# A minibinder for a Microbacteriaceae nucleotidyl transferase domain protein

Target sequence: MSTTAQQASAPRPPGRGETLDVVVARAGDLRRALAPLGARSISVFGSVARRSERPDSDVDLLVDLEADVGLFALLRMQGIAQEILGMSVDLVPRADVKADIAKSIAKDEIRL

Starting binder sequence: PSTPLEMMEYYFGMDIEDIARRAAKEIRARKSEEAREEAFEFLREVFPEDYDELRRLVKALLQ

Folding the sequences together gives this model.
Amino acid sequence: MSTTAQQASAPRPPGRGETLDVVVARAGDLRRALAPLGARSISVFGSVARRSERPDSDVDLLVDLEADVGLFALLRMQGIAQEILGMSVDLVPRADVKADIAKSIAKDEIRL
Amino acid sequence: PSTPLEMMEYYFGMDIEDIARRAAKEIRARKSEEAREEAFEFLREVFPEDYDELRRLVKALLQ
Repeated sequence: MSTTAQQASAPRPPGRGETLDVVVARAGDLRRALAPLGARSISVFGSVARRSERPDSDVDLLVDLEADVGLFALLRMQGIAQEILGMSVDLVPRADVKADIAKSIAKDEIRL
Repeated sequence: PSTPLEMMEYYFGMDIEDIARRAAKEIRARKSEEAREEAFEFLREVFPEDYDELRRLVKALLQ
């Protein structure tokens, strides 16, 4: 009698950190797509970086931008990141983030 | 934050009027009606819940 090594992939609980692995696997694609638009570096932060996200959490990405990146370029980068990841993304410029949020980011930021 | 506008307020303290001013500055630099129309279509894609008000504010700034 065969064992049931047929453990199909059971649904995993939300917020267990699977999303971080997806983001890390796509880091090269993110860098290649966003650098021409002015992204000097990209990090992940927030619940995905802590592996505590809920299933409906946005992916929080932090970017360091070249000086002349405007609103439309930023929003376009966000859309591109969403297409690459297949998930909702909040794309946040490091230079513009409110101070209390910057402190929180520093605790869990992971460079991609 | 559940909408893109709410995200901008949460992370940057920007309200819809701030977004409209930045958008108007960039749209004013667009040289053709086609390019401006494409910019408005892009705003509609990004801010679907708030587009009617955002468009009104941007149009007023471009006068």

The target was a polymerase nucleotidyl transferase domain-containing protein from Microbacteriaceae, and the binder was a helical chain of 63 residues. The site had two neighbouring parts. One was a largely hydrophobic helical patch around the target's L71, F72 and L75. The other included the target's strand residues D60, D90, V92 and P93, with F45, D96, K98 and I101 nearby. At the start, the binder's first helix lay against the strand region, while its second and third helices gathered around the helical patch.

All structures and changes in binding described here were computed, not measured.

## The strand region, the helical patch and the binder's fourth helix

The first design changed Y to F at position 11 and A to H at position 39. Versus the running best, then the starting sequence, it was probably a far weaker binder. The binder's Y11 had packed against the target's F45, D90, V92 and I101, with a hydrogen bond to D60 and a backbone bond to K98. Its A39 had touched the target's F72. The variant could not be placed with confidence. Phenylalanine lacks the hydroxyl suited to D60, and histidine may have crowded F72, so either change could have been responsible.

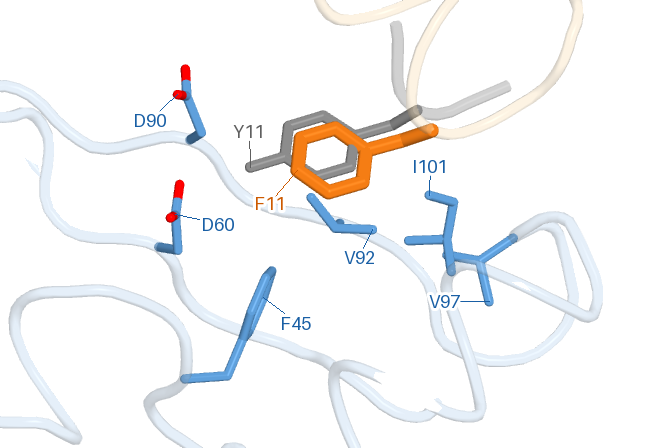
Y to F at position 11 near the target's F45, D60, V92 and I101, with the old side chain in gray, the new one in orange and target residues in blue. Only one of the repeated predictions is pictured each time, with dashes for its possible hydrogen bonds; the text goes by what most predictions agree on, which may be fewer bonds.

The next design changed V to I at position 58. Per the model, binding moved upward, and this became the running best. Neither side chain, in the binder's fourth helix, made steady contact with the target, so the contacts did not explain the gain. Isoleucine may have improved packing within the binder.

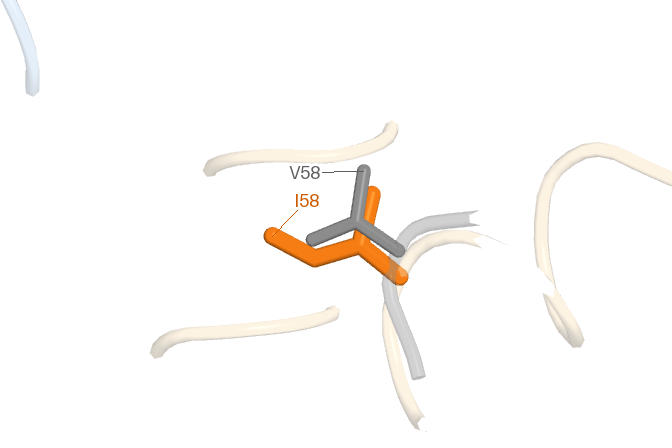
V to I at position 58, with no target residue close enough to be drawn.

Carrying M to P at position 8 and F to Y at position 42, the binder was predicted to attach less firmly. Its M8 had grazed the target's L71, whereas proline, which tends to disrupt helices, made no steady contact. Its F42 had packed against the target's F72, L75 and R76. Tyrosine kept the packing on F72 and L75 and hydrogen-bonded to the backbone of L75 and R76. However, the pose shifted: the binder's Y10 lost the target's K98 and I101, and its Y11 lost F45. The new hydrogen bonds apparently did not make up for the losses along the first helix.

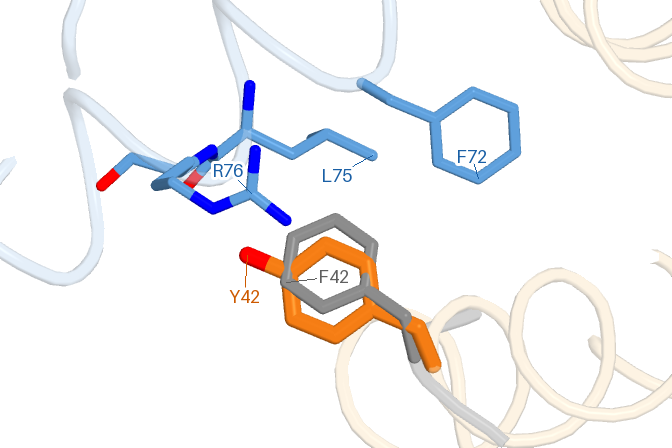
F to Y at position 42 beside the target's F72, L75 and R76.

## The end of the first helix and the second helix

With Y to V at position 10 and R to S at position 22, affinity was estimated to be far lower than that of the running best. The binder's Y10 had packed on the target's I101 and bonded to K98 through the backbone, but valine held neither contact. Serine at position 22 still touched the target's L71. The binder's Y11 also lost its hydrogen bonds to the target's D60 and K98, while its F12 gave up D96 and picked up L74. This suggested that Y10 helped seat the end of the helix, although its change was not tested alone.

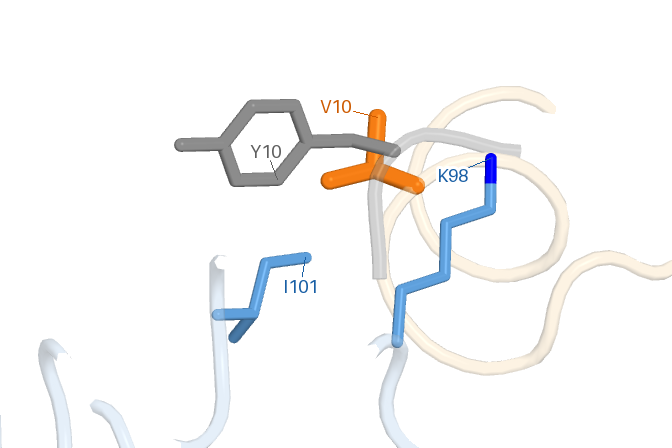
Y to V at position 10 beside the target's K98 and I101.

The design with Y to V at position 11 and E to T at position 26 probably bound the target far worse. No reliable pose emerged. The binder's E26 had lain against the target's G70, L71 and F72 and hydrogen-bonded to the backbone of L71 and F72, as suits a carboxylate at the start of a helix. Threonine is shorter and uncharged, while valine offers neither the ring nor the hydroxyl of Y11. Either loss could have mattered.

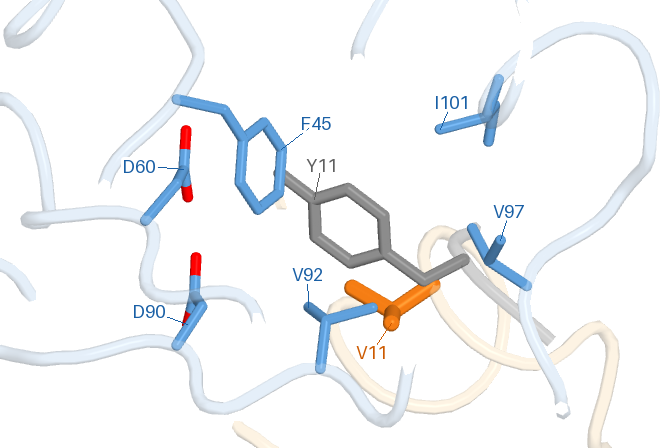
Y to V at position 11, laid onto the earlier pose, near the target's F45, D60, V92 and I101.

Introducing F to K at position 12 and E to N at position 26 was predicted to lower binding sharply. Again the model found no convincing placement. The binder's F12 had packed against the target's V92, P93 and D96. Lysine might have paired with D96, but its charge was a poor match for the valine and proline. Asparagine lacked the reach and charge of E26. The two effects could not be separated.

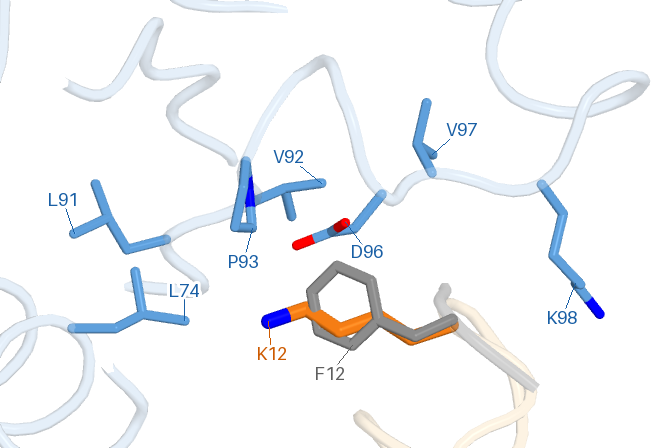
F to K at position 12, laid onto the earlier pose, near the target's V92, P93 and D96.

## Packing against the target's D90, V92 and L75

Versus the running best, the design with M to F at position 7 was probably the weaker binder. Both side chains packed on the target's D90, so the contacts gave no clear reason. A rigid ring may have fitted against this strand less easily than flexible methionine.

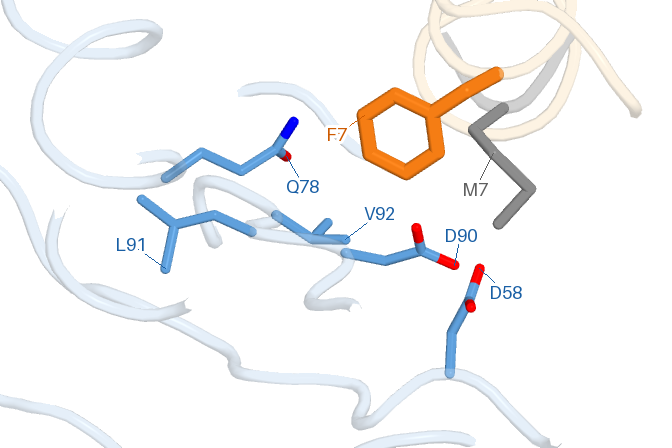
M to F at position 7 near the target's D90, L91 and V92.

After Y to M at position 11, modelled binding moved downward. Methionine still packed against the target's F45, V92 and I101, but it lost the contact with D90, the hydrogen bond to D60 and the backbone bond to K98. This single change showed that tyrosine itself mattered to the prediction. Together with the phenylalanine and valine designs, it suggested that hydrophobic packing was not enough here without a polar tip for D60.

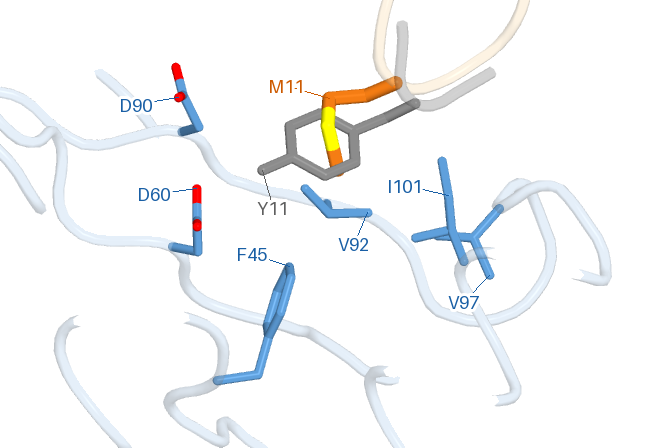
Y to M at position 11 among the target's F45, D60, D90, V92 and I101.

Carrying V to L at position 46, the binder was expected to attach far less firmly. Leucine, in the third helix, touched the target's L75 just as valine had, while the binder's E26 lost its hydrogen bond to the backbone of the target's F72. That small difference hardly explained so large a drop. The longer side chain may have crowded a closely fitted spot.

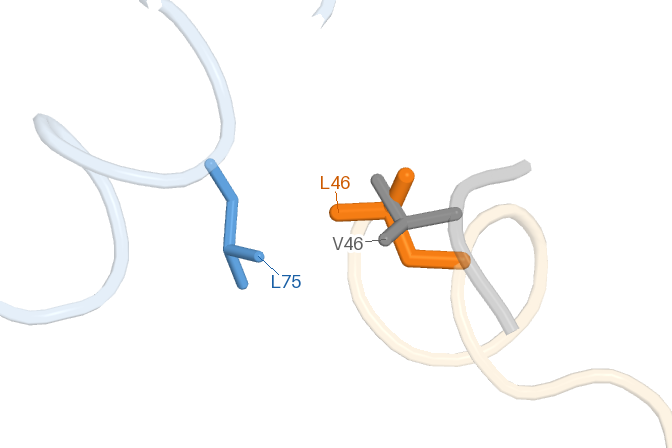
V to L at position 46 beside the target's L75.

With E to A at position 26 and F to L at position 42, estimated affinity was far below that of the running best. The pose was too uncertain for new contacts to be read. Alanine could not supply glutamate's hydrogen bonds to the target's backbone, and leucine offered less surface than phenylalanine for the target's F72, L75 and R76. Every replacement of the binder's E26 had now fared badly, but always alongside another change.

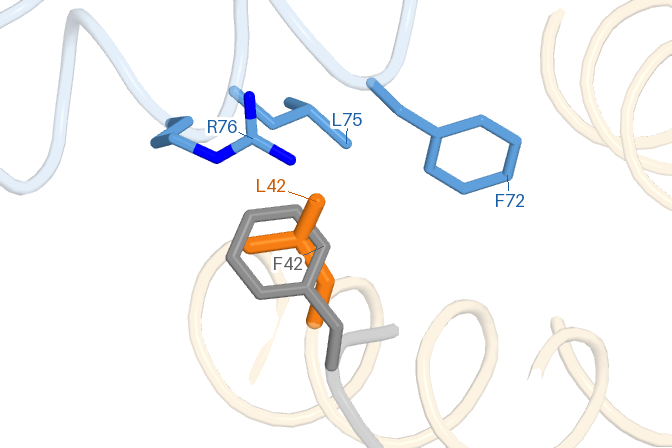
F to L at position 42 near the target's F72, L75 and R76.

## The binder's N-terminus and first helix

The design with S to R at position 2 and M to F at position 8 probably bound the target better, and it became the running best. Serine had made no steady contact, whereas arginine brushed the target's acidic D58 and D90. Where the binder's M8 had only grazed the target's L71, F8 packed against L71 and L75. The binder's M7 also gained the target's L91 and V92, although its E26 lost the bond to F72. A ring settling against leucines was a plausible source of the gain, but the arginine may have contributed.

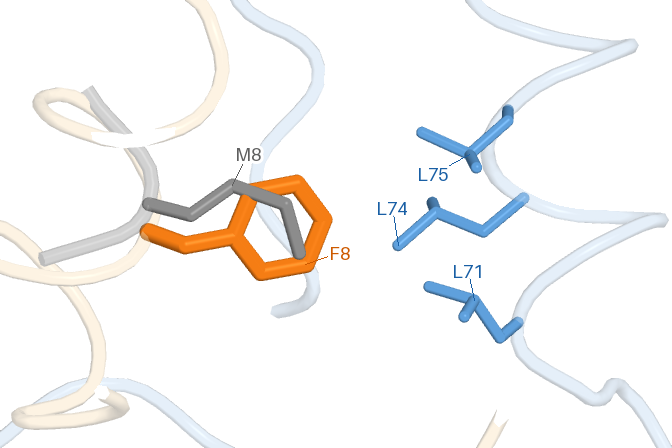
M to F at position 8 beside the target's L71, L74 and L75.

Introducing R to P at position 2 and F to M at position 12 was predicted to leave binding about the same, so neither change was kept. Proline gave up arginine's faint contacts. Methionine retained the target's P93 and D96 but lost V92 and V97. Elsewhere, the binder's F8 reached the target's L74, its R22 formed a salt bridge with D96, and its E26 regained the bond to F72, while its M7 lost L91 and V92. These gains and losses may have cancelled.

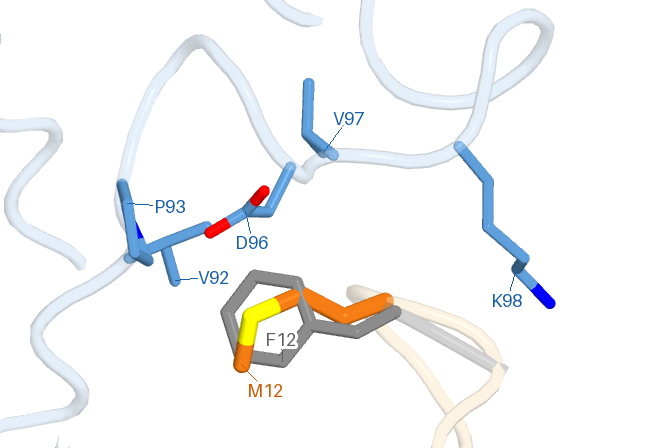
F to M at position 12 near the target's V92, P93, D96 and V97.

## The third helix and the edge near the target's K98

Versus the running best, the design with A to E at position 35 was probably about as good a binder, and it was not carried forward. Neither side chain, in the third helix, made steady contact with the target, which fitted the indifference to an added charge.

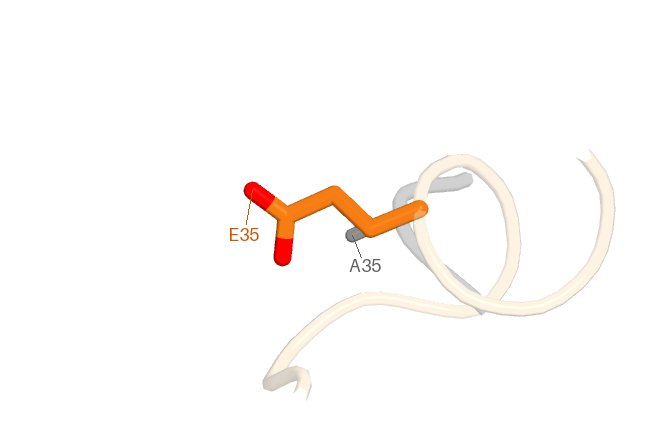
A to E at position 35, with no target residue close enough to be drawn.

After E to D at position 9 and L to T at position 43, modelled binding moved neither clearly up nor down, and the running best stood. Either acid at position 9 only brushed the target's K98. The binder's L43 had packed on the target's F72, which threonine scarcely reached. The binder's E26 regained its bond to F72, and its M7 lost the target's L91 and V92. Position 43 seemed a forgiving part of the cluster around F72.

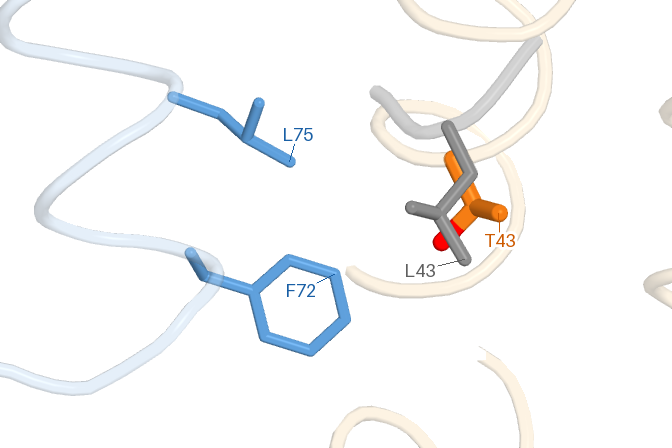
L to T at position 43 near the target's F72 and L75.

Carrying Y in place of E at position 9, the binder was predicted to attach with about equal firmness, and the change was not kept. Tyrosine, like glutamate, made only glancing contact with the target's K98, and the binder's M7 again lost the target's L91 and V92. Neither the charge at position 9 nor those extra contacts appeared to count for much.

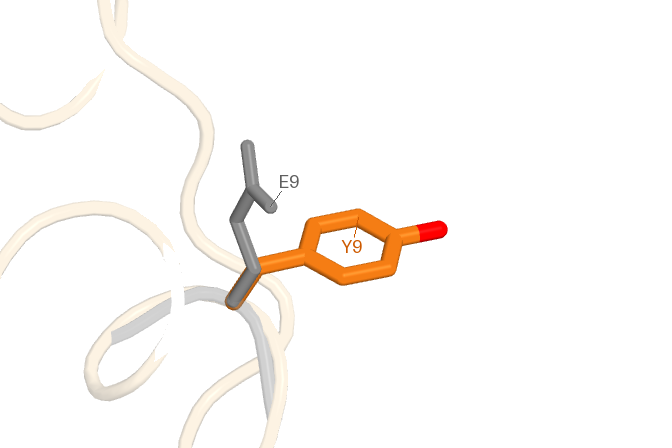
E to Y at position 9, with no target residue close enough to be drawn.

## The first helix beside the target's L75 and P93

With F to L at position 8 and E to S at position 9, affinity was estimated to be far lower than that of the running best. Leucine lost the target's L75 and only skimmed L71, while serine still brushed K98. The binder's M7 lost the target's L91 and V92, and its E26 regained the bond to F72, but both shifts had occurred in neutral designs. Since position 9 had tolerated aspartate and tyrosine, the missing ring was the likelier cause, though serine could also have weakened the helix.

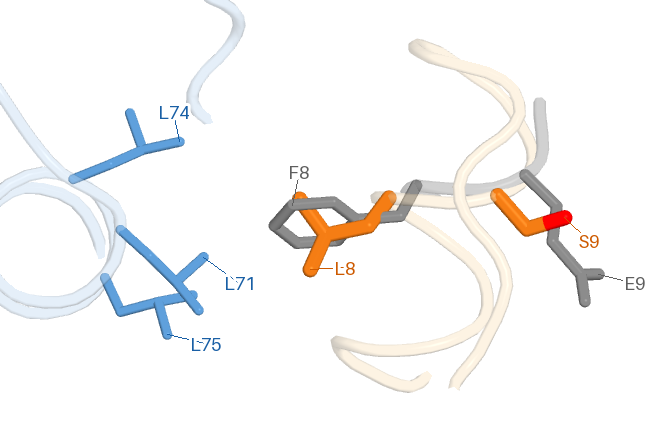
F to L at position 8 and E to S at position 9, with the target's L71, L74 and L75.

The design with P to V at position 4 and F to M at position 12 probably bound the target better, and both changes were kept. Proline had made no steady contact, whereas valine lightly touched the target's L75 and Q78. Methionine again held the target's P93 and D96 without V92 and V97. As before, the binder's F8 gained the target's L74, its R22 paired with D96, its E26 bonded to F72, and its M7 lost L91 and V92. The same rearrangement had been neutral with proline at position 2, so the advantage may have come from V4, from keeping R2, or from their combination with M12.

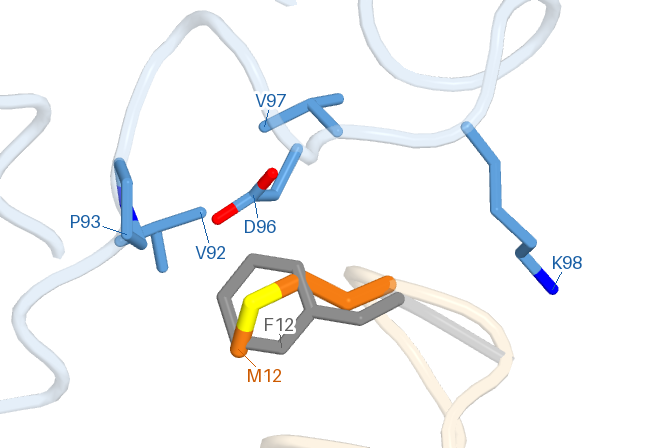
F to M at position 12, made together with P to V at position 4, near the target's V92, P93, D96 and V97.

## What the target favored

That last design was the best overall, with a confidently modelled interface and far better predicted binding than the start. It carried S to R at position 2, P to V at position 4, M to F at position 8, F to M at position 12 and V to I at position 58.

Final binder sequence: PRTVLEMFEYYMGMDIEDIARRAAKEIRARKSEEAREEAFEFLREVFPEDYDELRRLIKALLQ

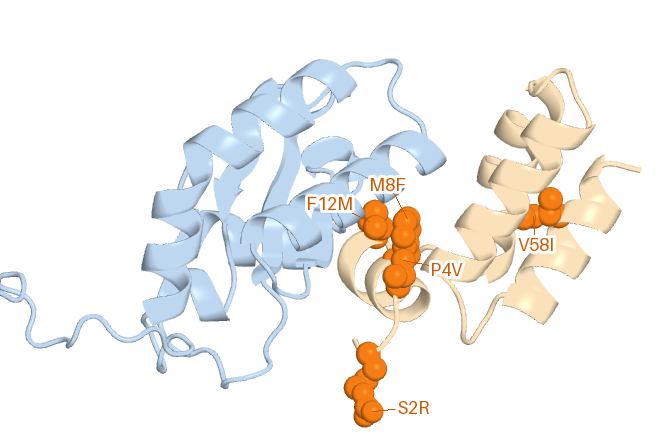
The final complex, with the target in pale blue, the binder in pale orange and the side chains that differ from the start as orange spheres.

In the strand region, the predictions favored tyrosine at binder position 11, packed among the target's F45, V92 and I101 and hydrogen-bonded to D60. Beside it, the best designs kept Y10 against the target's K98 and I101, flexible M7 against D90, and a nonpolar residue at position 12 against P93. With methionine there, the binder's R22 paired with the target's D96.

At the helical patch, the predictions favored phenylalanine at binder positions 8 and 42, compact valine at 46 against the target's L75, and glutamate at 26 for the backbone of the target's L71 and F72. The evidence for positions 8, 10, 12, 26 and 42 came only from paired changes. Away from the interface, isoleucine was preferred to valine at binder position 58, while positions 9, 35 and 43 appeared tolerant.

The clearest things to avoid were losing the binder's Y11 and adding bulk at its positions 7 or 46. With less certainty, the predictions also argued against shortening its F8, Y10, E26 or F42, against proline at 8, lysine at 12 or tyrosine at 42, and against a large residue at 39, next to the target's F72.